# Fitting a nanobody to a patch of charge and grease on archease

The site on this bacterial archease mixes two kinds of chemistry. Acidic and basic side chains, which give up their water only for a well-placed partner, lie beside aromatic and aliphatic ones that are better off covered. A binder has to satisfy both across a helical stretch and the neighbouring loops and strands.

The target sequence: MGKYKILEHTADVGIEARGETLKEAFANTASGMLSIMIDPEKVGEKESYSLKVKGRDEKELLVAFLSELLYKYEVNDFLPKRVSISLLTDKELKAEVYGEKIDLKRHTIDTEIKAVTYHQLAIEKNKNWKIRVIFDI

The starting binder, a nanobody of 118 residues: QVQLQESGGGLVQAGGSLRLSCAASAALSSFRFIGWYRQAPGKERAAAAAAFSNGGIYAADSVKGRFTISRDNAKNTVYLQMNSLKPEDTAVYYCAARAFGGRLVSYWGQGTQVTVSS

Predicted complex (target, then binder):
């Protein structure tokens, strides 16, 4: 069973991500989001930054987390290759984000994501954690 | 071609406040985001704060809680309220905007100097 899969939607694109822990599932969701935008094998880990977000519950926290990655990409041209989450509570997330700035000579952006949405957003646990999130494109 | 015109920079004592303005020649809704970058002496230009078309706000860790970005859609103007200023906030502040569909910042203002004296 893979870490994530891309779901087809008319004007949107979604992913389903999994993890043995909630931290891992959150990190794999971020990896899935990057894979919508660009072939992740083209992205290195030359730089990093620290990320902290808050939310009222785990769903709000996930949306805040993914949105912050997207904003940093859009404002600072930073492609988030890997996320190492050091703290994840029901209200707060702290992480180190590894990646590099976009270089249009090396990077081809396949899809621009407009927003992380709450549409059909799910965070569920059976044996493992499963996250479903849909992005506006 | 969109033009961005900054104003409101100047000299201020540490602990003081300034409000920067950026007037755009196009509706603010035509941008994916509009905001402020700054370049301190000897440093690379870095994002300070930005307002996204979907209501999202980006603020650098160094300015969170002190800088507030806002906009007046009727005047096509974005503001940066800077409170509790520190000497390390000294920089040229650039208004910047990214068009939808673009991959990088599409438009830059000329910059306005902010100097915070100790």
């Amino acid at each position: 069973m893979g870490k994530y899969k891309i779901l087809e939607h008319t004007a949107d694109v979604g992913i389903e991500a999994r993890g043995e822990t909630l931290k891992e599932a959150f990190a794999n969701t971020a990896s899935g989001m990057l894979s919508i935008m660009i072939d992740p094998e083209k992205v290195g880990e030359k730089e990093s930054y620290s990320l902290k977000v808050k939310g009222r519950d785990e769903k709000e926290l996930l949306v805040a987390f993914l949105s912050e990655l997207l904003y940093k990409y859009e404002v600072n041209d930073f492609l988030p290759k890997r996320v190492s989450i050091s703290l994840l509570t029901d209200k707060e997330l702290k992480a180190e984000v590894y990646g590099e700035k976009i270089d249009l000579k090396r990077h081809t952006i396949d899809t621009e994501i407009k927003a992380v949405t709450y549409h059909q957003l799910a965070i569920e646990k059976n044996k493992n954690w499963k996250i479903r999130v849909i992005f506006d494109i | 071609q969109v033009q961005l015109q900054e104003s409101g920079g100047g000299l201020v004592q540490a602990g003081g406040s300034l409000r920067l303005s950026c007037a755009a020649s196009a509706a603010l809704s035509s941008f994916r985001f509009i905001g402020w970058y700054r370049q301190a002496p000897g440093k690379e230009r870095a994002a300070a704060a930005a307002a996204f078309s979907n209501g999202g706000i980006y603020a650098a860790d160094s300015v969170k809680g002190r800088f507030t970005i806002s906009r007046d859609n009727a005047k096509n103007t974005v503001y940066l309220q800077m409170n509790s200023l520190k000497p390390e906030d000294t920089a040229v502040y650039y208004c910047a905007a990214r068009a939808f569909g673009g991959r990088l910042v599409s438009y830059w203002g000329q910059g306005t100097q902010v100097t915070v004296s100790s």

Residues are numbered sequentially along each chain, not by an antibody scheme. All structures and binding effects described here are computed, and none is measured.

At the start, the binder's Phe33, Phe52 and Tyr58 together cover the target's helical Tyr71, Lys72, Glu74 and Val75. The binder's Tyr37 hydrogen-bonds to the backbone of Val75, and its Tyr58 to Asn76. Its Arg32 forms a salt bridge with the target's Glu74, and its Arg103 forms one with Glu112 while leaning on Ile109. Each candidate is built on the running best and compared with it.

## CDR3 and the acidic side of the site

Does it matter which positive side chain CDR3 carries, as tested by R98K? The modelled interaction gets stronger. The binder's Arg98 only grazes the target's Glu74 and Glu112, whereas Lys98 forms a salt bridge with Glu74. The binder's Arg103 also comes to rest against the target's Leu104. Since the charge is unchanged, the likely difference is geometry, with lysine's compact ammonium tip meeting the carboxylate better than arginine's broad guanidinium. This candidate becomes the running best.

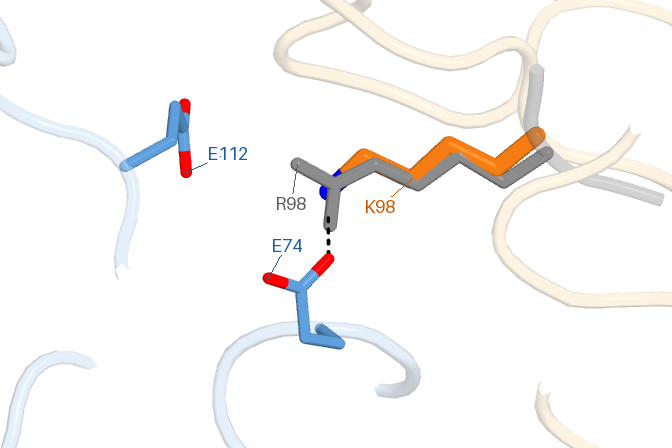
R98K near the target's Glu74 and Glu112, with the old side chain in gray, the new one in orange and target residues in blue. Here and below, any dashes link polar atoms that lie close in one sampled model; the discussion ignores those that don't recur across predictions.

What happens when K98L puts a hydrocarbon at the same position? The result is a large predicted loss. Leucine cannot pair with the target's Glu74 and finds no lasting contact of its own. The binder's Arg32 also slips off the target's Lys114, and its Arg103 off the target's Leu104. The lysine seems to steady its surroundings as well as supplying a charge, and it stays.

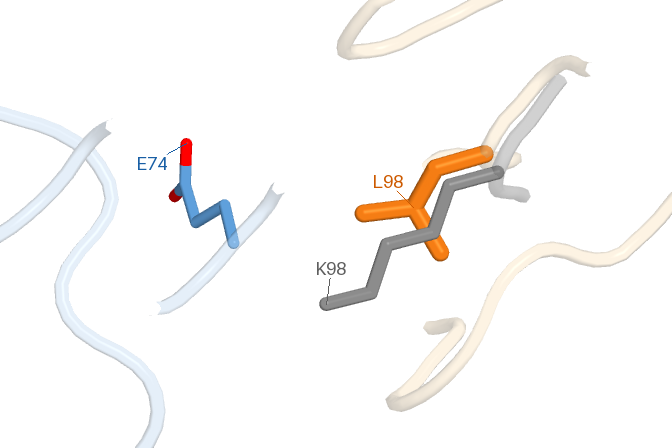
K98L, shown with the target's Glu74.

How does L104V, a shorter hydrophobic residue in CDR3, compare? Predicted affinity is about the same. The binder's Leu104 only brushes the target's Asp77 and the target's own Leu104, so little is at stake when valine falls short of them. The binder's Arg103 loses its contact with the target's Leu104 too, at no evident cost. The substitution is not kept.

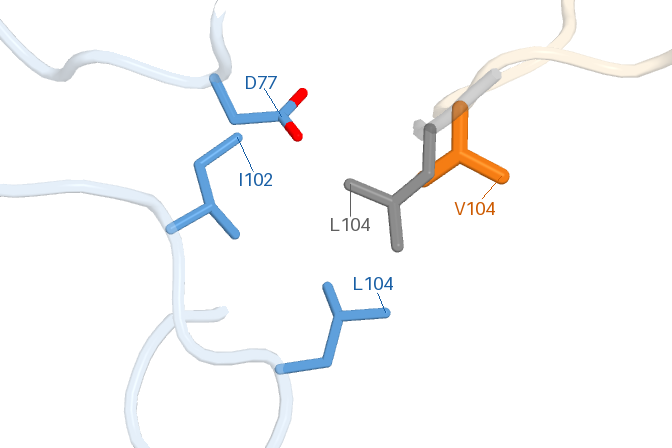
The binder's L104V, with the target's Asp77, Ile102 and Leu104.

## CDR2 and CDR3 along the helix and loops

What does F52V do, replacing an aromatic ring in CDR2 with a small branched group? Predicted affinity is much lower, and the candidate cannot be placed on the target with confidence. In the running best, the binder's Phe52 lies across the target's Tyr71, Glu74 and Val75. Valine is also hydrophobic, but is probably too small to span that surface. Phe52 remains.

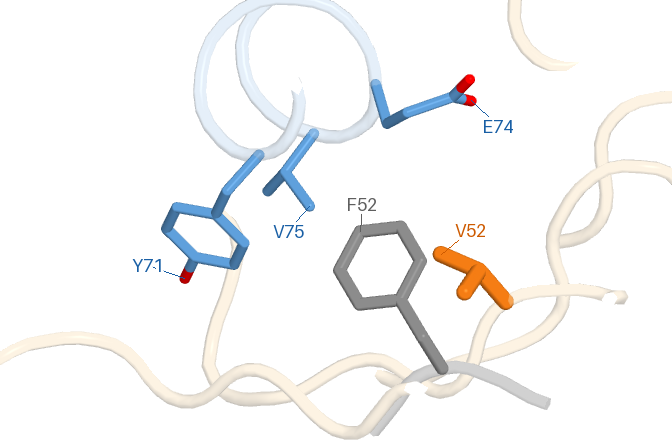
F52V, with the target's Tyr71, Glu74 and Val75.

How does CDR2 respond when G56I gives a glycine position a side chain? The modelled interaction gets weaker. The binder's Gly56 makes only glancing contact with the target's Tyr71, and isoleucine does settle against that ring, but the binder's Tyr58 loses its hydrogen bond to the target's Asn76. Glycine allows backbone shapes that other residues resist, so the new contact may come at the price of a disturbed loop. Glycine is retained.

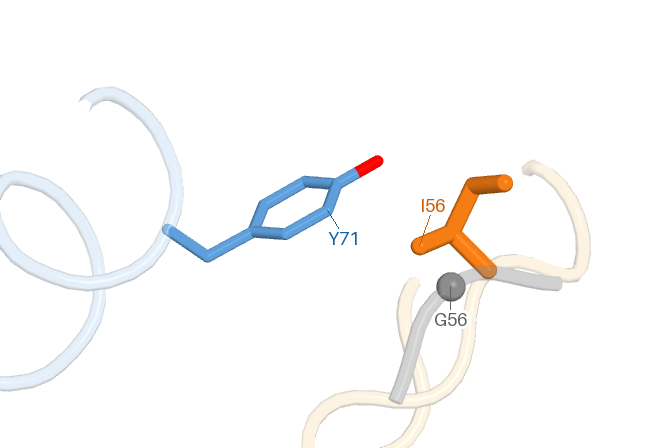
G56I beside the target's Tyr71.

What of K98Y, which puts a polar aromatic residue in CDR3? It brings a large predicted loss, and no reliable binding arrangement emerges. Tyrosine can donate a hydrogen bond, but it is bulky and lacks the charge that pairs the binder's Lys98 with the target's Glu74. Taken with the arginine and leucine results, this suggests that the position needs both a positive charge and the right shape. Lys98 stays.

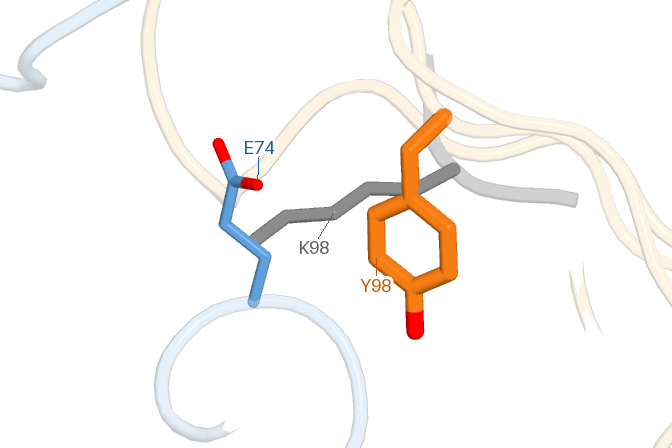
K98Y, drawn with the target's Glu74.

Does a polar ring in CDR3, introduced by L104H, make a difference? The modelled interaction is essentially unchanged. Histidine keeps a faint contact with the target's Leu104 and gives up the equally faint one with Asp77. With leucine, valine and histidine faring alike, the binder's position 104 appears peripheral. The running best keeps its leucine.

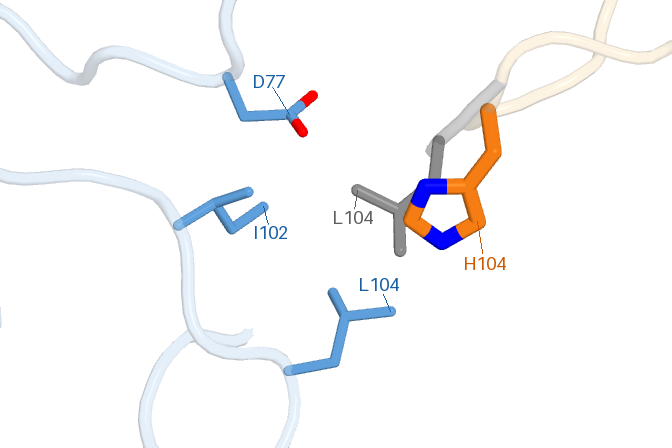
The binder's L104H, with the target's Asp77, Ile102 and Leu104.

What follows when two CDR3 neighbours change together in G102S/R103Y? Predicted affinity is higher. The binder's position 102 has no lasting contact with the target as either glycine or serine. Tyr103 lies against the target's Leu104 and Ile109, as the arginine does, but gives up the salt bridge to Glu112.

That glutamate finds other partners: a salt bridge from the binder's Arg32 and a hydrogen bond from the backbone of its Gly101. The binder's Lys98 also adds a hydrogen bond to the backbone of the target's Glu74. An aromatic ring plausibly suits the two aliphatic residues while freeing Glu112, although this candidate alone cannot separate the substitutions. Both enter the running best.

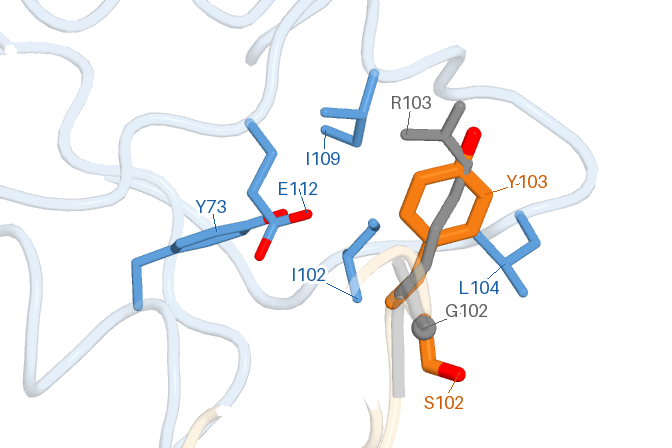
G102S/R103Y, with target residues including Leu104, Ile109 and Glu112.

## CDR2 beside the target's Tyr71

What comes of N54S, a smaller polar residue in CDR2? There is a predicted gain. Asparagine and serine at the binder's position 54 both just skim the target's Tyr71, Lys114 and Ala115, so the contacts do not explain it. Ser54 is carried forward.

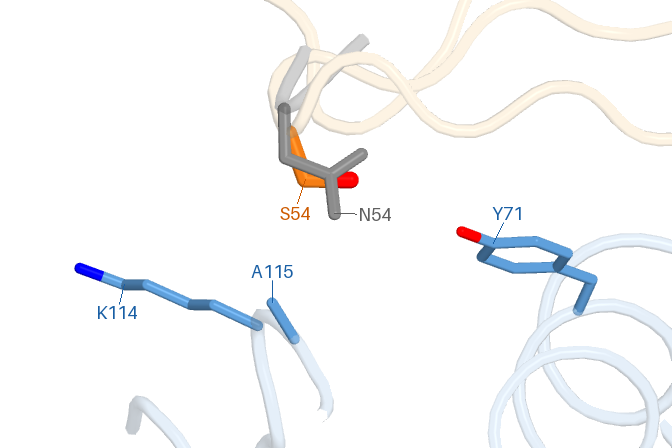
N54S, with the target's Tyr71, Lys114 and Ala115.

How does the flexible, unbranched side chain of G56M fare in CDR2? The modelled interaction gets much weaker. Methionine rests on the target's Tyr71, and the binder's Leu104 gains contact with the target's Asp77, but the binder's Arg32 no longer lies against the target's Glu74. As with isoleucine, a local contact is gained while an established one is disturbed, which hints at a shift in how the binder sits. The substitution is dropped.

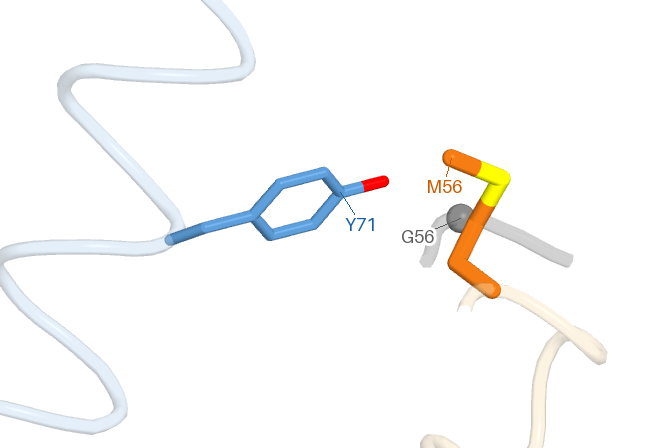
G56M next to the target's Tyr71.

And what about an aromatic ring there, with G56Y? Predicted affinity is lower. The binder's Tyr56 contacts the target's Tyr71 and hydrogen-bonds to Glu68. The binder's Tyr58 regains the hydrogen bond to the target's Asn76, which the running best now lacks, but loses its hold on Tyr71. Isoleucine, methionine and tyrosine all reach Tyr71 and all bring predicted losses, so glycine's small size or backbone freedom probably matters more than that contact. Gly56 stays.

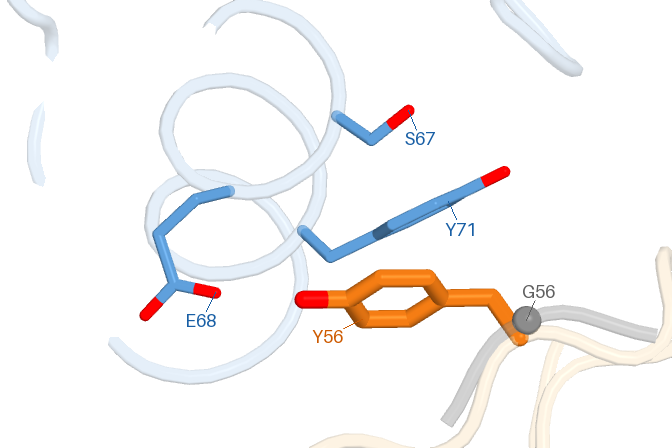
G56Y, with the target's Ser67, Glu68 and Tyr71.

## Across the three CDR loops

What does S102G show by undoing half of the paired CDR3 change? Predicted affinity holds level. Neither residue at the binder's position 102 keeps in contact with the target. Because Tyr103 does about as well beside glycine, the earlier predicted gain can reasonably be assigned to R103Y. The running best keeps Ser102.

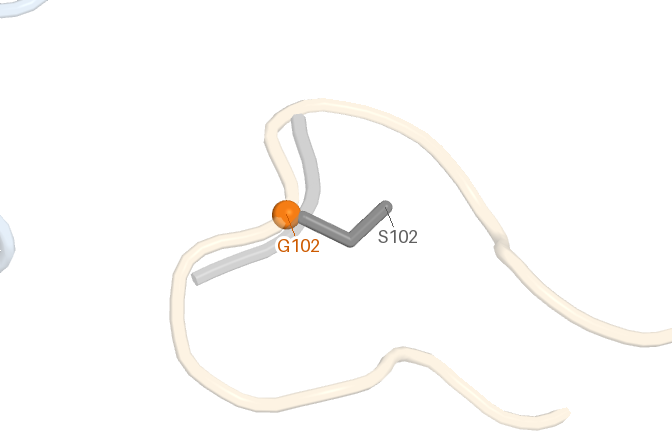
S102G, with no target residue close enough to be drawn.

What is the effect of A50F/Y103F, which places phenylalanines in CDR2 and CDR3? A large predicted loss follows. The binder's Phe50 presses against the target's Val75, which alanine hardly reaches. Its Phe103 keeps the target's Ile109 but trades Leu104 for Glu112, and its Lys98 loses the hydrogen bond to the backbone of the target's Glu74. Crowding near Val75 or the missing tyrosine hydroxyl could be responsible, but neither substitution is tested alone. Neither is kept.

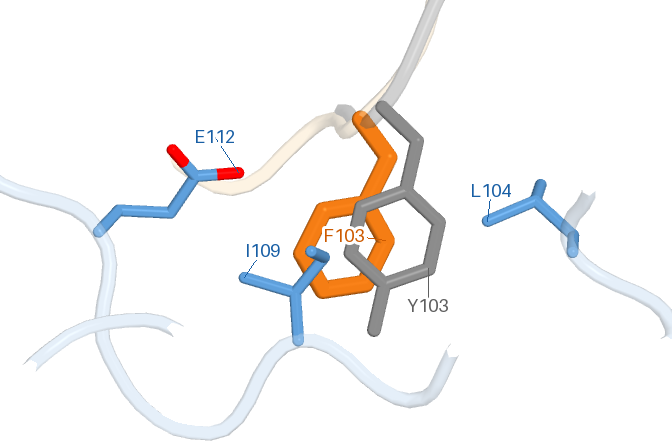
The Y103F substitution, with the target's Leu104, Ile109 and Glu112.

Does I57F, an aromatic residue in place of an aliphatic one in CDR2, change anything? There is no clear predicted gain or loss. Both side chains at the binder's position 57 make only marginal contact with the target's Tyr71, so the larger ring apparently finds nothing more to cover. Ile57 remains.

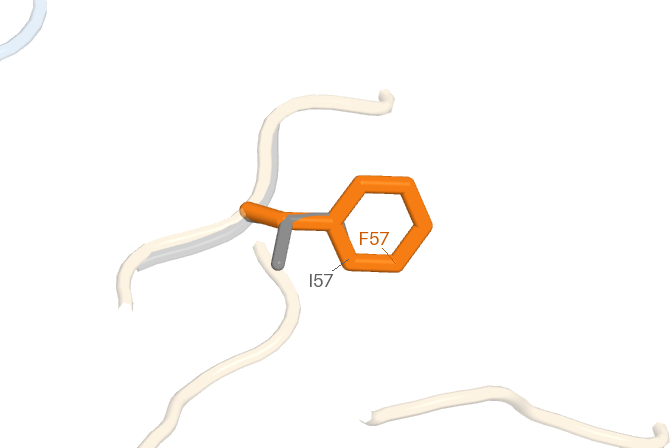
I57F, which has no target residue near enough to show.

What happens when F33E brings a negative charge into CDR1? Predicted affinity is far lower, and the model finds no convincing way to seat the binder. Its Phe33 normally covers the target's Glu74 and Val75. Glutamate would remove that cover and put one carboxylate near another, so lost packing and repulsion are both plausible causes. Phe33 stays.

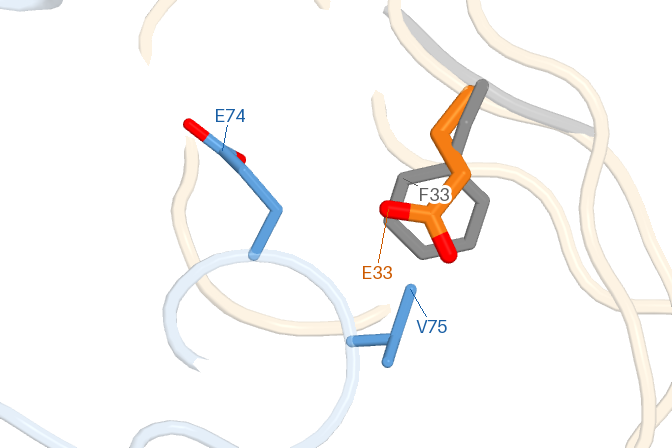
F33E laid onto the pose of the running best, with the target's Glu74 and Val75.

## The interface as a whole

The best design overall carries N54S/R98K/G102S/R103Y. It shows a large predicted gain over the starting binder, and its interface is modelled with confidence.

Its sequence: QVQLQESGGGLVQAGGSLRLSCAASAALSSFRFIGWYRQAPGKERAAAAAAFSSGGIYAADSVKGRFTISRDNAKNTVYLQMNSLKPEDTAVYYCAAKAFGSYLVSYWGQGTQVTVSS

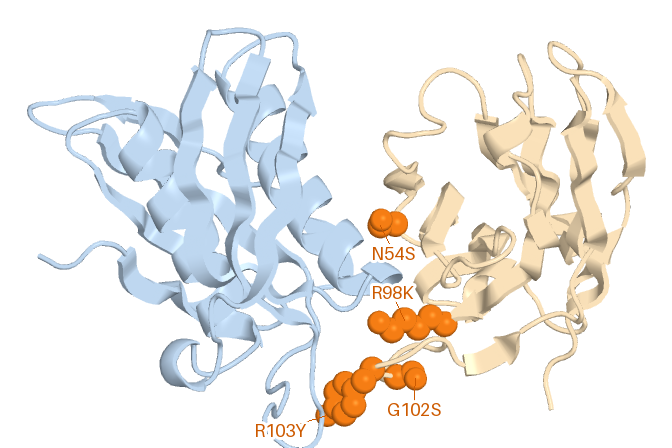
The final complex, with the target in pale blue, the binder in pale orange and side chains that differ from the start as orange spheres.

The predictions favor aromatic cover for the target's Tyr71, Glu74 and Val75, supplied by the binder's Phe33 and Phe52. The binder's Tyr58 extends that cover to Lys72, while its framework residues Ala47 and Tyr37 meet Val75 by packing and by a hydrogen bond to the backbone, respectively.

They also favor well-placed positive charge at the target's Glu74, with lysine preferred at binder position 98. The binder's Arg32 bridges both Glu74 and Glu112 and hydrogen-bonds to the target backbone at Ile113 and Lys114. Tyrosine is preferred to arginine at binder position 103, against the target's Leu104 and Ile109, and serine to asparagine at position 54. Binder positions 57, 102 and 104 tolerate the alternatives tried.

The predictions weigh against an acid at binder position 33, a small side chain at 52, an uncharged one at 98, a bulky replacement for Gly56, and the combination A50F/Y103F. On this target they favor added contacts only where the existing aromatic cover and charge pairing around Glu74 are preserved.